# An antibody Fv against a DUF2845 protein

The surface this binder covers belongs to a DUF2845 domain-containing protein from Marinobacterium stanieri. It spans several strands, a short helix and neighbouring loops, mixing arginines with aromatic and small side chains.

Target sequence: MRLVTAVSTAILAAAVSLPATAASVRIDNKIISTGKPASELSSLGRRTYSEMGRVCKRPSNSSCSDSRSGWGRIYQFSKDGRSFTAHVYDGTIVYIKENR

Starting binder: VH: DVQLQESGPSLVKPSQTLSLTCSVTGDSISSTPWSWIRKFPGNRLEYMGYVFDDRYTVYNPSLKSRISITRDTSKNQYYLDLNSVTTEDTATYYCANYNLEYWGQGTLVTVSA VL: DIVLTQSPATLSVTPGNSVSLSCRASQSVFDELHWYQQKSHESPRLLIKFASQRESGIPSRFSGSGSGTDFTLSINSVETEDFGMYFCQQSLGNLNTFGGGTKLEIK

Predicted structure:
Amino acid sequence: MRLVTAVSTAILAAAVSLPATAASVRIDNKIISTGKPASELSSLGRRTYSEMGRVCKRPSNSSCSDSRSGWGRIYQFSKDGRSFTAHVYDGTIVYIKENR
Amino acid sequence: DVQLQESGPSLVKPSQTLSLTCSVTGDSISSTPWSWIRKFPGNRLEYMGYVFDDRYTVYNPSLKSRISITRDTSKNQYYLDLNSVTTEDTATYYCANYNLEYWGQGTLVTVSA
Amino acid sequence: DIVLTQSPATLSVTPGNSVSLSCRASQSVFDELHWYQQKSHESPRLLIKFASQRESGIPSRFSGSGSGTDFTLSINSVETEDFGMYFCQQSLGNLNTFGGGTKLEIK
Repeated sequence: MRLVTAVSTAILAAAVSLPATAASVRIDNKIISTGKPASELSSLGRRTYSEMGRVCKRPSNSSCSDSRSGWGRIYQFSKDGRSFTAHVYDGTIVYIKENR
Repeated sequence: DVQLQESGPSLVKPSQTLSLTCSVTGDSISSTPWSWIRKFPGNRLEYMGYVFDDRYTVYNPSLKSRISITRDTSKNQYYLDLNSVTTEDTATYYCANYNLEYWGQGTLVTVSA
Repeated sequence: DIVLTQSPATLSVTPGNSVSLSCRASQSVFDELHWYQQKSHESPRLLIKFASQRESGIPSRFSGSGSGTDFTLSINSVETEDFGMYFCQQSLGNLNTFGGGTKLEIK
């Protein structure tokens, strides 16, 4: 059972698997990253959009399954002609990018 | 035109379960969270928790061993069950939508022997 | 828990005068801070959302300011219908919390 053995090894490796990929943006010589408190979003300028919706519970740079999602905040910000999107779950930045 | 209305008993004996229903009209309960809040004598508000679809329920940690919030989307209703009540659970109980913009009228529940 | 502390507990004012109500958070809530009015025998009424956004139908004499930990509700030229309880509420954490309230009463 050649491929089944490799799948079993991959399942064990997945238990200690890849660390969560942090994402960040840089503005005004500051780096604002996923995993940080939502209060750091004040550095991104004025909030231009806010809605509640399904967001990842943990920091992520990609989509997550429904079982790993929760009810959180979806924001956009604007500063000096730049625009940013951030998601917040339970006070923590779980997604962040610059919109270009 | 979104309306919420609480219903249930006004008197519950200690150690029993307090059970309330919130009936919602003018909006569907299926796509957003729906909340329970209570106001104690002395005007202190306590957020009790919310229900959001079948997989997500968030409870106040002070209540988490005693509280259950459930829903029935076919009736457009959601429910509060609070177990093992004491006189300290005497309060006006409110249902409210996800951002606490729309509230029911409130129902006073007295816990007394 | 994010604790919200409102001050003063009671505020006496003559109609026509202006007042400010304070809400302080135990940790930053960003701008996820909202203000409610509750009169006797009524449900809470949302006044201000996201620190400074007046809800539709709320008179312009109500305004909100602040961010982070320090927030203020201002009422310009208080009217007799404004007397009652005022609560702040935060929505940044997974669990909403309320302040202890400020009673606005006639002097």

Binder residues carry the prefix HC (heavy chain) or LC (light chain), and unprefixed residues are the target's. Numbering runs sequentially along each chain, not by an antibody scheme. All structures and binding changes here are computed, and none is measured. Each variant is built on, and compared with, the best design so far: the incumbent.

## HC Tyr56Ser and LC Phe50Tyr/Leu92Pro

Consider HC Tyr56Ser with LC Phe50Tyr/Leu92Pro, which is predicted to worsen binding greatly. In the incumbent, HC Tyr56 in CDR-H2 rests against Lys57 and Gly70, and LC Phe50 in CDR-L2 lies against Arg47 and Arg73. LC Leu92 in CDR-L3 touches Gly91 and forms a backbone-to-backbone hydrogen bond with it.

The variant has no reliable bound arrangement. Serine removes bulk and proline lacks a backbone NH, but no single swap can be blamed.

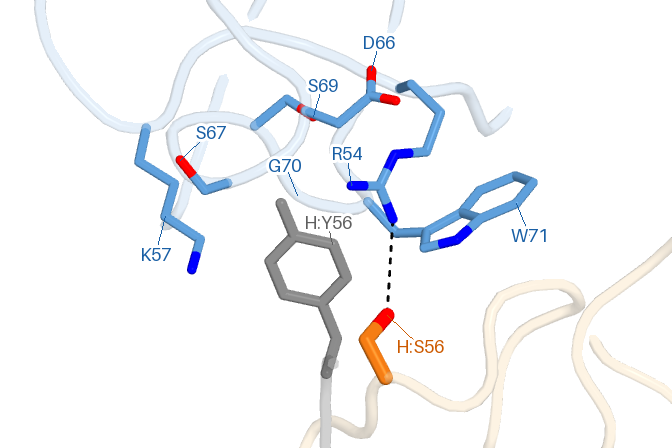
HC Tyr56Ser near Lys57 and Gly70, with the old side chain gray, the new one orange and target residues blue. Throughout, dashed lines are the polar contacts of just the one model drawn; the text goes by what most predictions agree on, which may be fewer bonds.

## LC Leu92Tyr/Asn94Lys

For the LC Leu92Tyr/Asn94Lys variant, the modelled interface binds far worse. Both original residues hold one target loop, LC Leu92 at Gly91 and LC Asn94 through packing and a backbone hydrogen bond at Asp90. Lysine might seem a natural partner for aspartate, yet no convincing complex emerges. Either longer side chain could disturb the close approach that backbone bonds require.

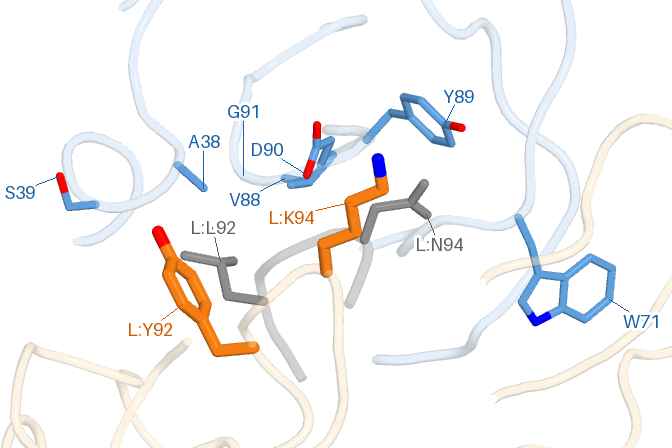
LC Leu92Tyr/Asn94Lys beside Tyr89, Asp90 and Gly91.

## HC Phe52His and LC Asn94Lys/Leu95Pro

Carrying HC Phe52His and LC Asn94Lys/Leu95Pro, the binder is severely impaired in predicted binding, and its placement becomes uncertain. HC Phe52 in CDR-H2 normally lies against Arg54 and Trp71, and histidine offers a smaller, more polar ring. LC Leu95 has no lasting target contact, though proline could reshape the loop that presents LC position 94 to Asp90. These effects cannot be separated.

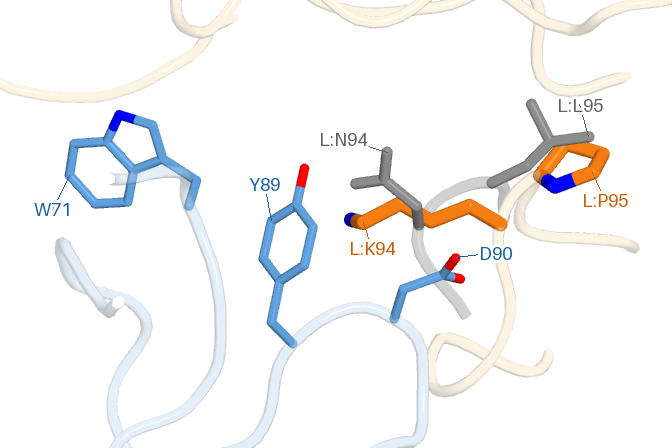
LC Asn94Lys/Leu95Pro with Trp71, Tyr89 and Asp90.

## LC Glu32Leu/Leu92Glu

Consider LC Glu32Leu/Leu92Glu, which makes predicted binding much worse. LC Glu32 in CDR-L1 packs against Arg73, forms a salt bridge with it and hydrogen-bonds to Tyr75. Leucine can make neither polar interaction, while the other swap puts a charge where leucine meets Gly91. Either change could explain the lack of a dependable complex.

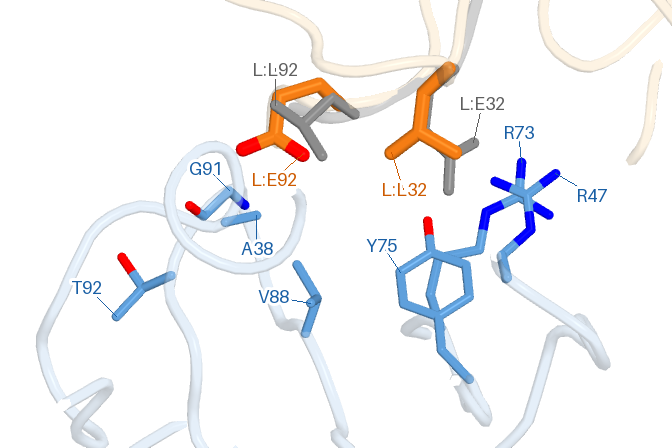
LC Glu32Leu/Leu92Glu laid onto the earlier design's pose, near Arg73, Tyr75 and Gly91.

## LC Phe30Arg

For the LC Phe30Arg variant, computed binding is far weaker. LC Phe30 in CDR-L1 nestles against Leu41 and Ser42 of the helix and against Phe77. This swap alone leaves the binder without a credible placement, which suggests that the largely nonpolar patch accepts a charged group poorly.

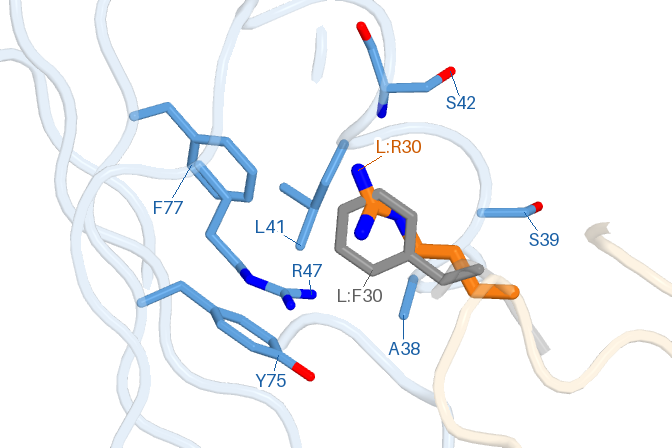
LC Phe30Arg among Leu41, Ser42 and Phe77.

## HC Asp53Tyr

Carrying HC Asp53Tyr, the binder is about unchanged in predicted binding. The CDR-H2 aspartate forms a salt bridge with Arg54, whereas tyrosine packs against that arginine. The new contact may make up for the lost charge pair, or the bridge may contribute little. The incumbent keeps its aspartate.

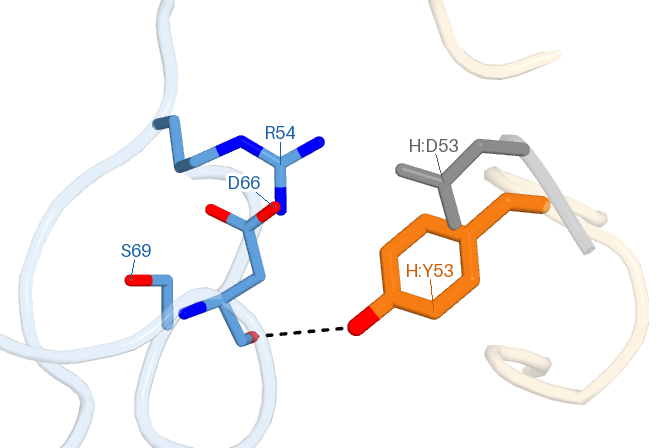
HC Asp53Tyr beside Arg54, Asp66 and Ser69.

## LC Phe30His/Phe50His

Consider LC Phe30His/Phe50His, which sharply worsens modelled binding. One phenylalanine covers Leu41, Ser42 and Phe77, and the other lies along Arg47 and Arg73. With two histidines, no bound position is trustworthy. A flat ring is apparently not enough at one or both sites, perhaps because histidine is more polar.

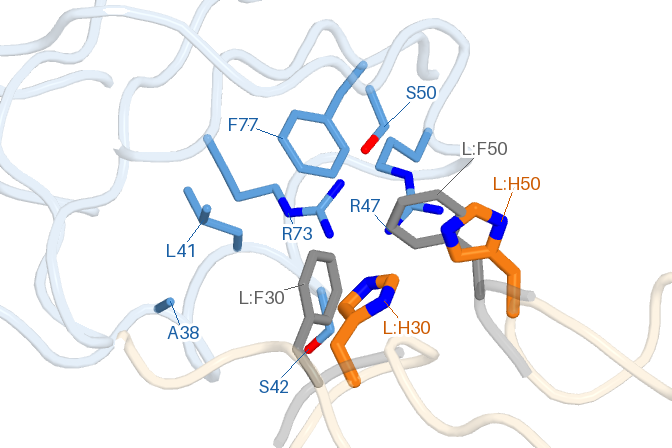
LC Phe30His/Phe50His with Leu41, Ser42, Arg47, Arg73 and Phe77.

## HC Asp53Trp and LC Asn94Tyr

For the variant with HC Asp53Trp and LC Asn94Tyr, the interface is expected to bind worse. The tryptophan finds no lasting contact, and neighbouring HC Asp54 takes over the salt bridge to Arg54. LC Tyr94 keeps both the packing and the backbone hydrogen bond at Asp90, so that bond does not require asparagine. With so much preserved, the contacts do not clearly explain the decline.

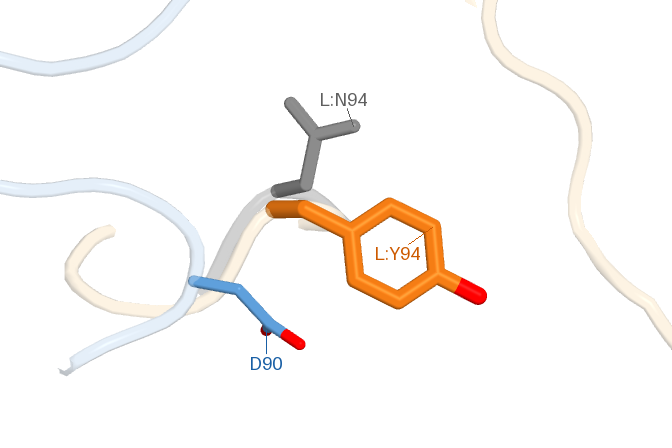
LC Asn94Tyr at Asp90, with the old binder laid onto the new pose.

## LC Phe50Trp

Carrying LC Phe50Trp, the binder is impaired in predicted binding. Phenylalanine touches both Arg47 and Arg73, but tryptophan keeps only Arg47. A new hydrogen bond from HC Tyr56 to Arg54 does not make up the difference. The larger ring probably fits less well beside Arg73.

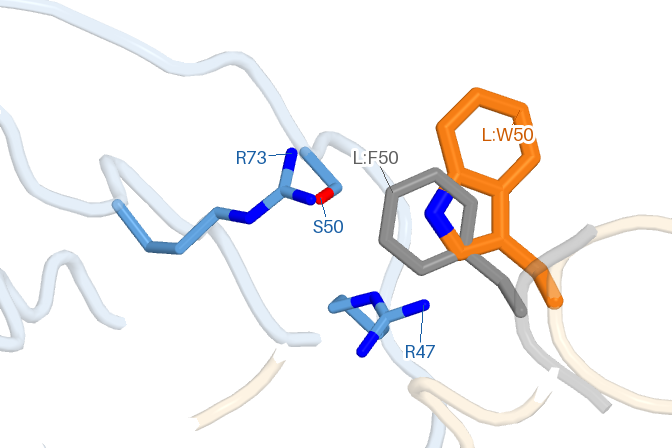
LC Phe50Trp beside Arg47, Ser50 and Arg73.

## HC Thr32Met and LC Glu32Trp

Consider HC Thr32Met with LC Glu32Trp, which greatly weakens computed binding and yields no reliable complex. HC Thr32 in CDR-H1 sits against Trp71, where methionine would need more room. The tryptophan swap removes the carboxylate that pairs with Arg73 and Tyr75. Both variants lacking that carboxylate fare badly, although each has a second swap.

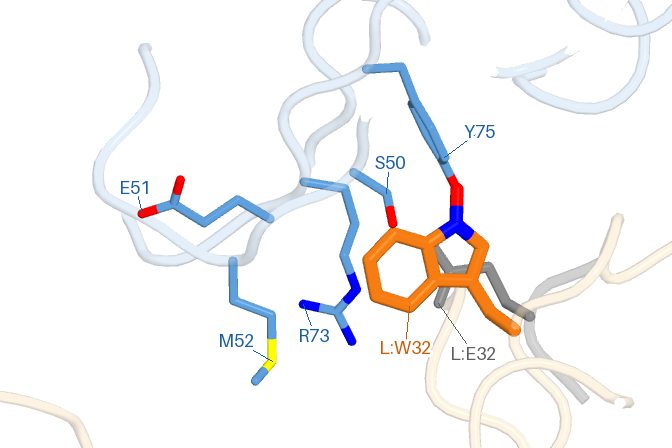
LC Glu32Trp near Met52, Arg73 and Tyr75.

## HC Tyr56Arg and LC Asp31Trp

For the variant with HC Tyr56Arg and LC Asp31Trp, the modelled interface binds worse. HC Arg56 leaves Lys57 and Gly70, hydrogen-bonds to the Trp71 backbone and to Tyr89, and packs against Tyr89. In CDR-L1, the salt bridge from LC Asp31 to Arg47 gives way to a glancing tryptophan contact.

The whole binder shifts, and LC Phe30 loses Leu41, Ser42 and Phe77. The new hydrogen bonds seem not to repay these losses.

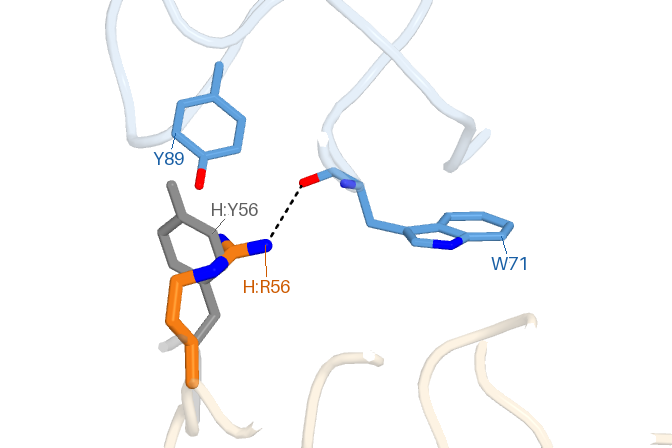
HC Tyr56Arg with Trp71 and Tyr89, the old binder laid onto the new pose.

## LC Phe30Asp/Leu92Glu

Carrying LC Phe30Asp/Leu92Glu, the binder is greatly impaired in predicted binding and has no well-defined placement. Acids replace the hydrophobic residues facing the helix patch and Gly91. The target has arginines elsewhere, but these particular contacts offer no positive partner, so burying either charge is probably costly.

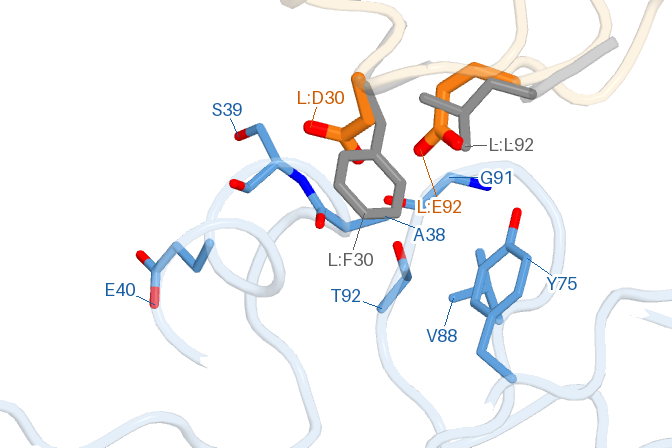
LC Phe30Asp/Leu92Glu laid onto the earlier design's pose, near Ala38, Glu40 and Gly91.

## LC Phe30Ser

Consider LC Phe30Ser, which makes modelled binding far worse, with no convincing complex. Serine is uncharged, so unwanted charge cannot be the only hazard here. A small polar side chain presumably leaves Leu41, Ser42 and Phe77 uncovered.

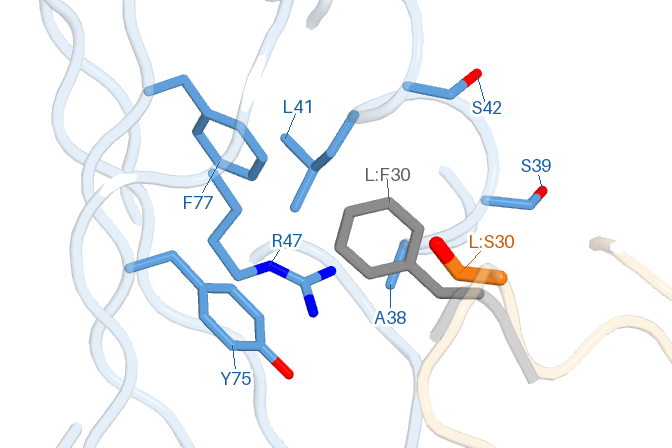
LC Phe30Ser facing Leu41, Ser42 and Phe77.

## LC Phe30Leu

For the LC Phe30Leu variant, the interface is predicted to bind better. Leucine trades the ring's contacts with Leu41, Ser42 and Phe77 for Ala38, Ser39 and Tyr75. Elsewhere, HC Asn99 gains packing against Met52 and LC Asn94 a hydrogen bond to Tyr89, while LC Phe50 loses Arg47.

Set beside arginine, histidine, aspartate and serine, leucine suggests that this site favors nonpolar bulk and needs no aromatic ring. This variant becomes the incumbent.

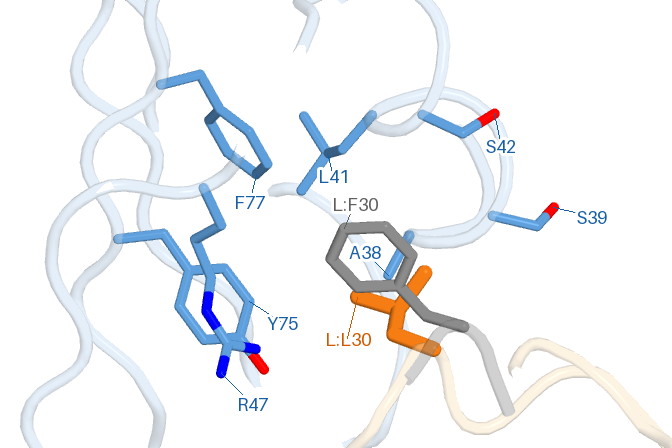
LC Phe30Leu among Ala38, Ser39, Leu41, Tyr75 and Phe77.

## HC Phe52Tyr and LC Gly93Leu

Carrying HC Phe52Tyr and LC Gly93Leu, the binder is improved in predicted binding. The tyrosine keeps the aromatic contact with Trp71 but gives up Arg54. In CDR-L3, glycine only grazes Asp90, and leucine only grazes Asp90 and Gly91. LC Leu30 also loses Tyr75.

These contacts do not account for the gain. Replacing glycine might stiffen the loop, but neither swap is tested alone. Both join the incumbent.

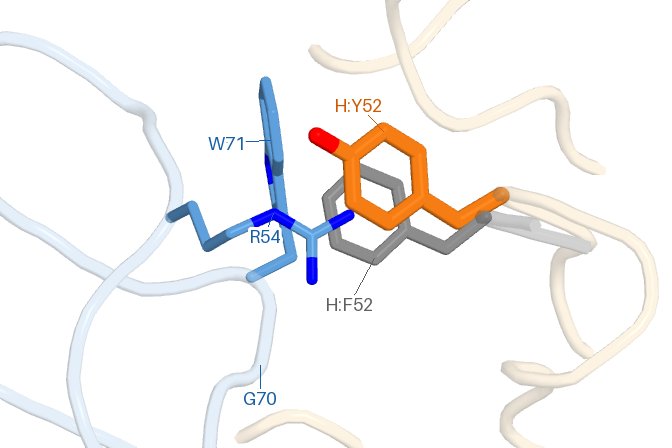
HC Phe52Tyr beside Arg54, Gly70 and Trp71.

## HC Pro33Thr and LC Leu93Gly/Asn94Lys

Consider HC Pro33Thr with LC Leu93Gly/Asn94Lys, which greatly worsens computed binding and leaves the placement unresolved. HC Pro33 in CDR-H1 rests on Trp71, and LC Asn94 now packs against and hydrogen-bonds to both Tyr89 and Asp90. The swaps alter both sites and restore the flexible glycine. Every variant with LC Lys94 fares very badly, which makes it suspect, though it never appears alone.

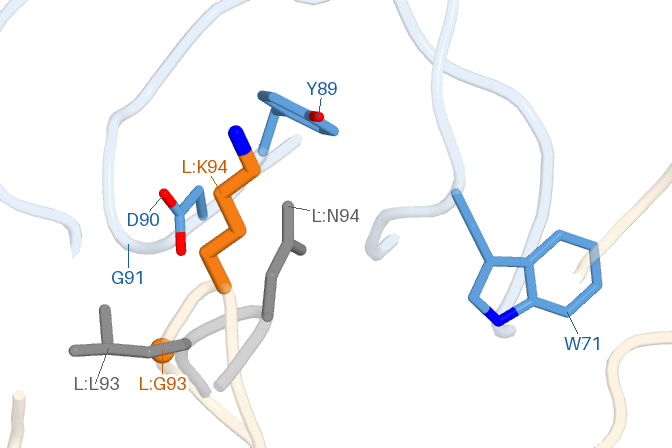
LC Leu93Gly/Asn94Lys laid onto the earlier design's pose, near Tyr89, Asp90 and Gly91.

## HC Ser31Arg/Tyr56Leu and LC Asn96Arg

For the variant with HC Ser31Arg/Tyr56Leu and LC Asn96Arg, the modelled interface binds better. HC Leu56 packs against Arg54 and Trp71, replacing the tyrosine's contacts with Lys57 and Gly70 and its hydrogen bond to Tyr89. HC position 31 in CDR-H1 only brushes Trp71 before and after, and LC position 96 in CDR-L3 has no persistent contact either way.

HC Thr32 trades Trp71 for Met52, LC Leu30 regains Tyr75, and LC Phe50 picks up Arg73, while LC Ser91 loses a backbone hydrogen bond to Arg73. Nonpolar packing by HC Leu56 is a plausible contributor, but indirect effects of the arginines cannot be excluded. All three swaps are kept.

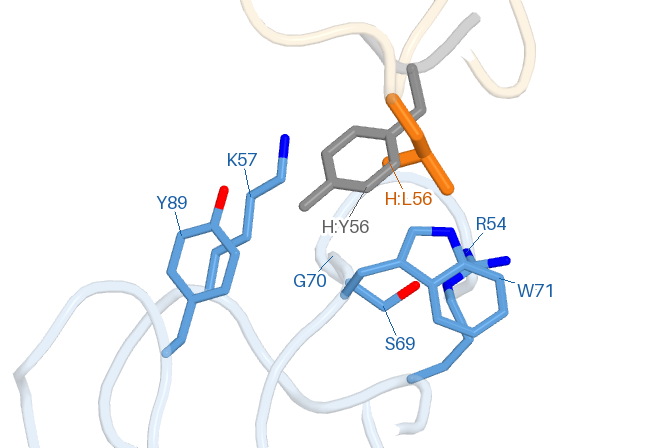
HC Tyr56Leu with Arg54, Lys57, Gly70, Trp71 and Tyr89.

## The resulting design

The best design carries HC Ser31Arg/Phe52Tyr/Tyr56Leu and LC Phe30Leu/Gly93Leu/Asn96Arg. It is predicted to bind far better than the starting binder, with a confidently modelled interface.

Final sequence: VH: DVQLQESGPSLVKPSQTLSLTCSVTGDSISRTPWSWIRKFPGNRLEYMGYVYDDRLTVYNPSLKSRISITRDTSKNQYYLDLNSVTTEDTATYYCANYNLEYWGQGTLVTVSA VL: DIVLTQSPATLSVTPGNSVSLSCRASQSVLDELHWYQQKSHESPRLLIKFASQRESGIPSRFSGSGSGTDFTLSINSVETEDFGMYFCQQSLLNLRTFGGGTKLEIK

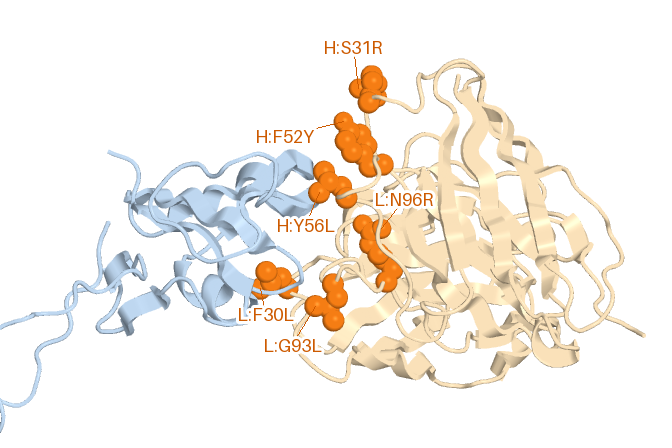
The whole final complex, with the target pale blue, the binder pale orange and side chains that differ from the start as orange spheres.

## What this target wants

The predictions favor a nonpolar side chain of moderate size at LC position 30, where leucine covers Ala38, Ser39, Leu41 and Tyr75. This is the best-isolated lesson, and polar or charged replacements are ones to avoid.

Along the strands, the predictions favor keeping the acids LC Asp31 and LC Glu32 opposite Arg47 and Arg73, with phenylalanine in preference to tryptophan at LC position 50. At the loop from Tyr89 to Gly91, they favor LC Leu92 and LC Asn94 with their backbone hydrogen bonds. Charged replacements there look risky, although that evidence, like the evidence for the acids, comes from combined swaps.

On the heavy-chain side, the favored design surrounds Trp71 with rings and nonpolar groups: HC Pro33, HC Tyr52, HC Leu56 and HC Tyr98, the last of which joins HC Thr32 against Met52. The salt bridge from HC Asp53 appears replaceable. Extra bulk is no general remedy, as every variant that introduces tryptophan is predicted to bind worse.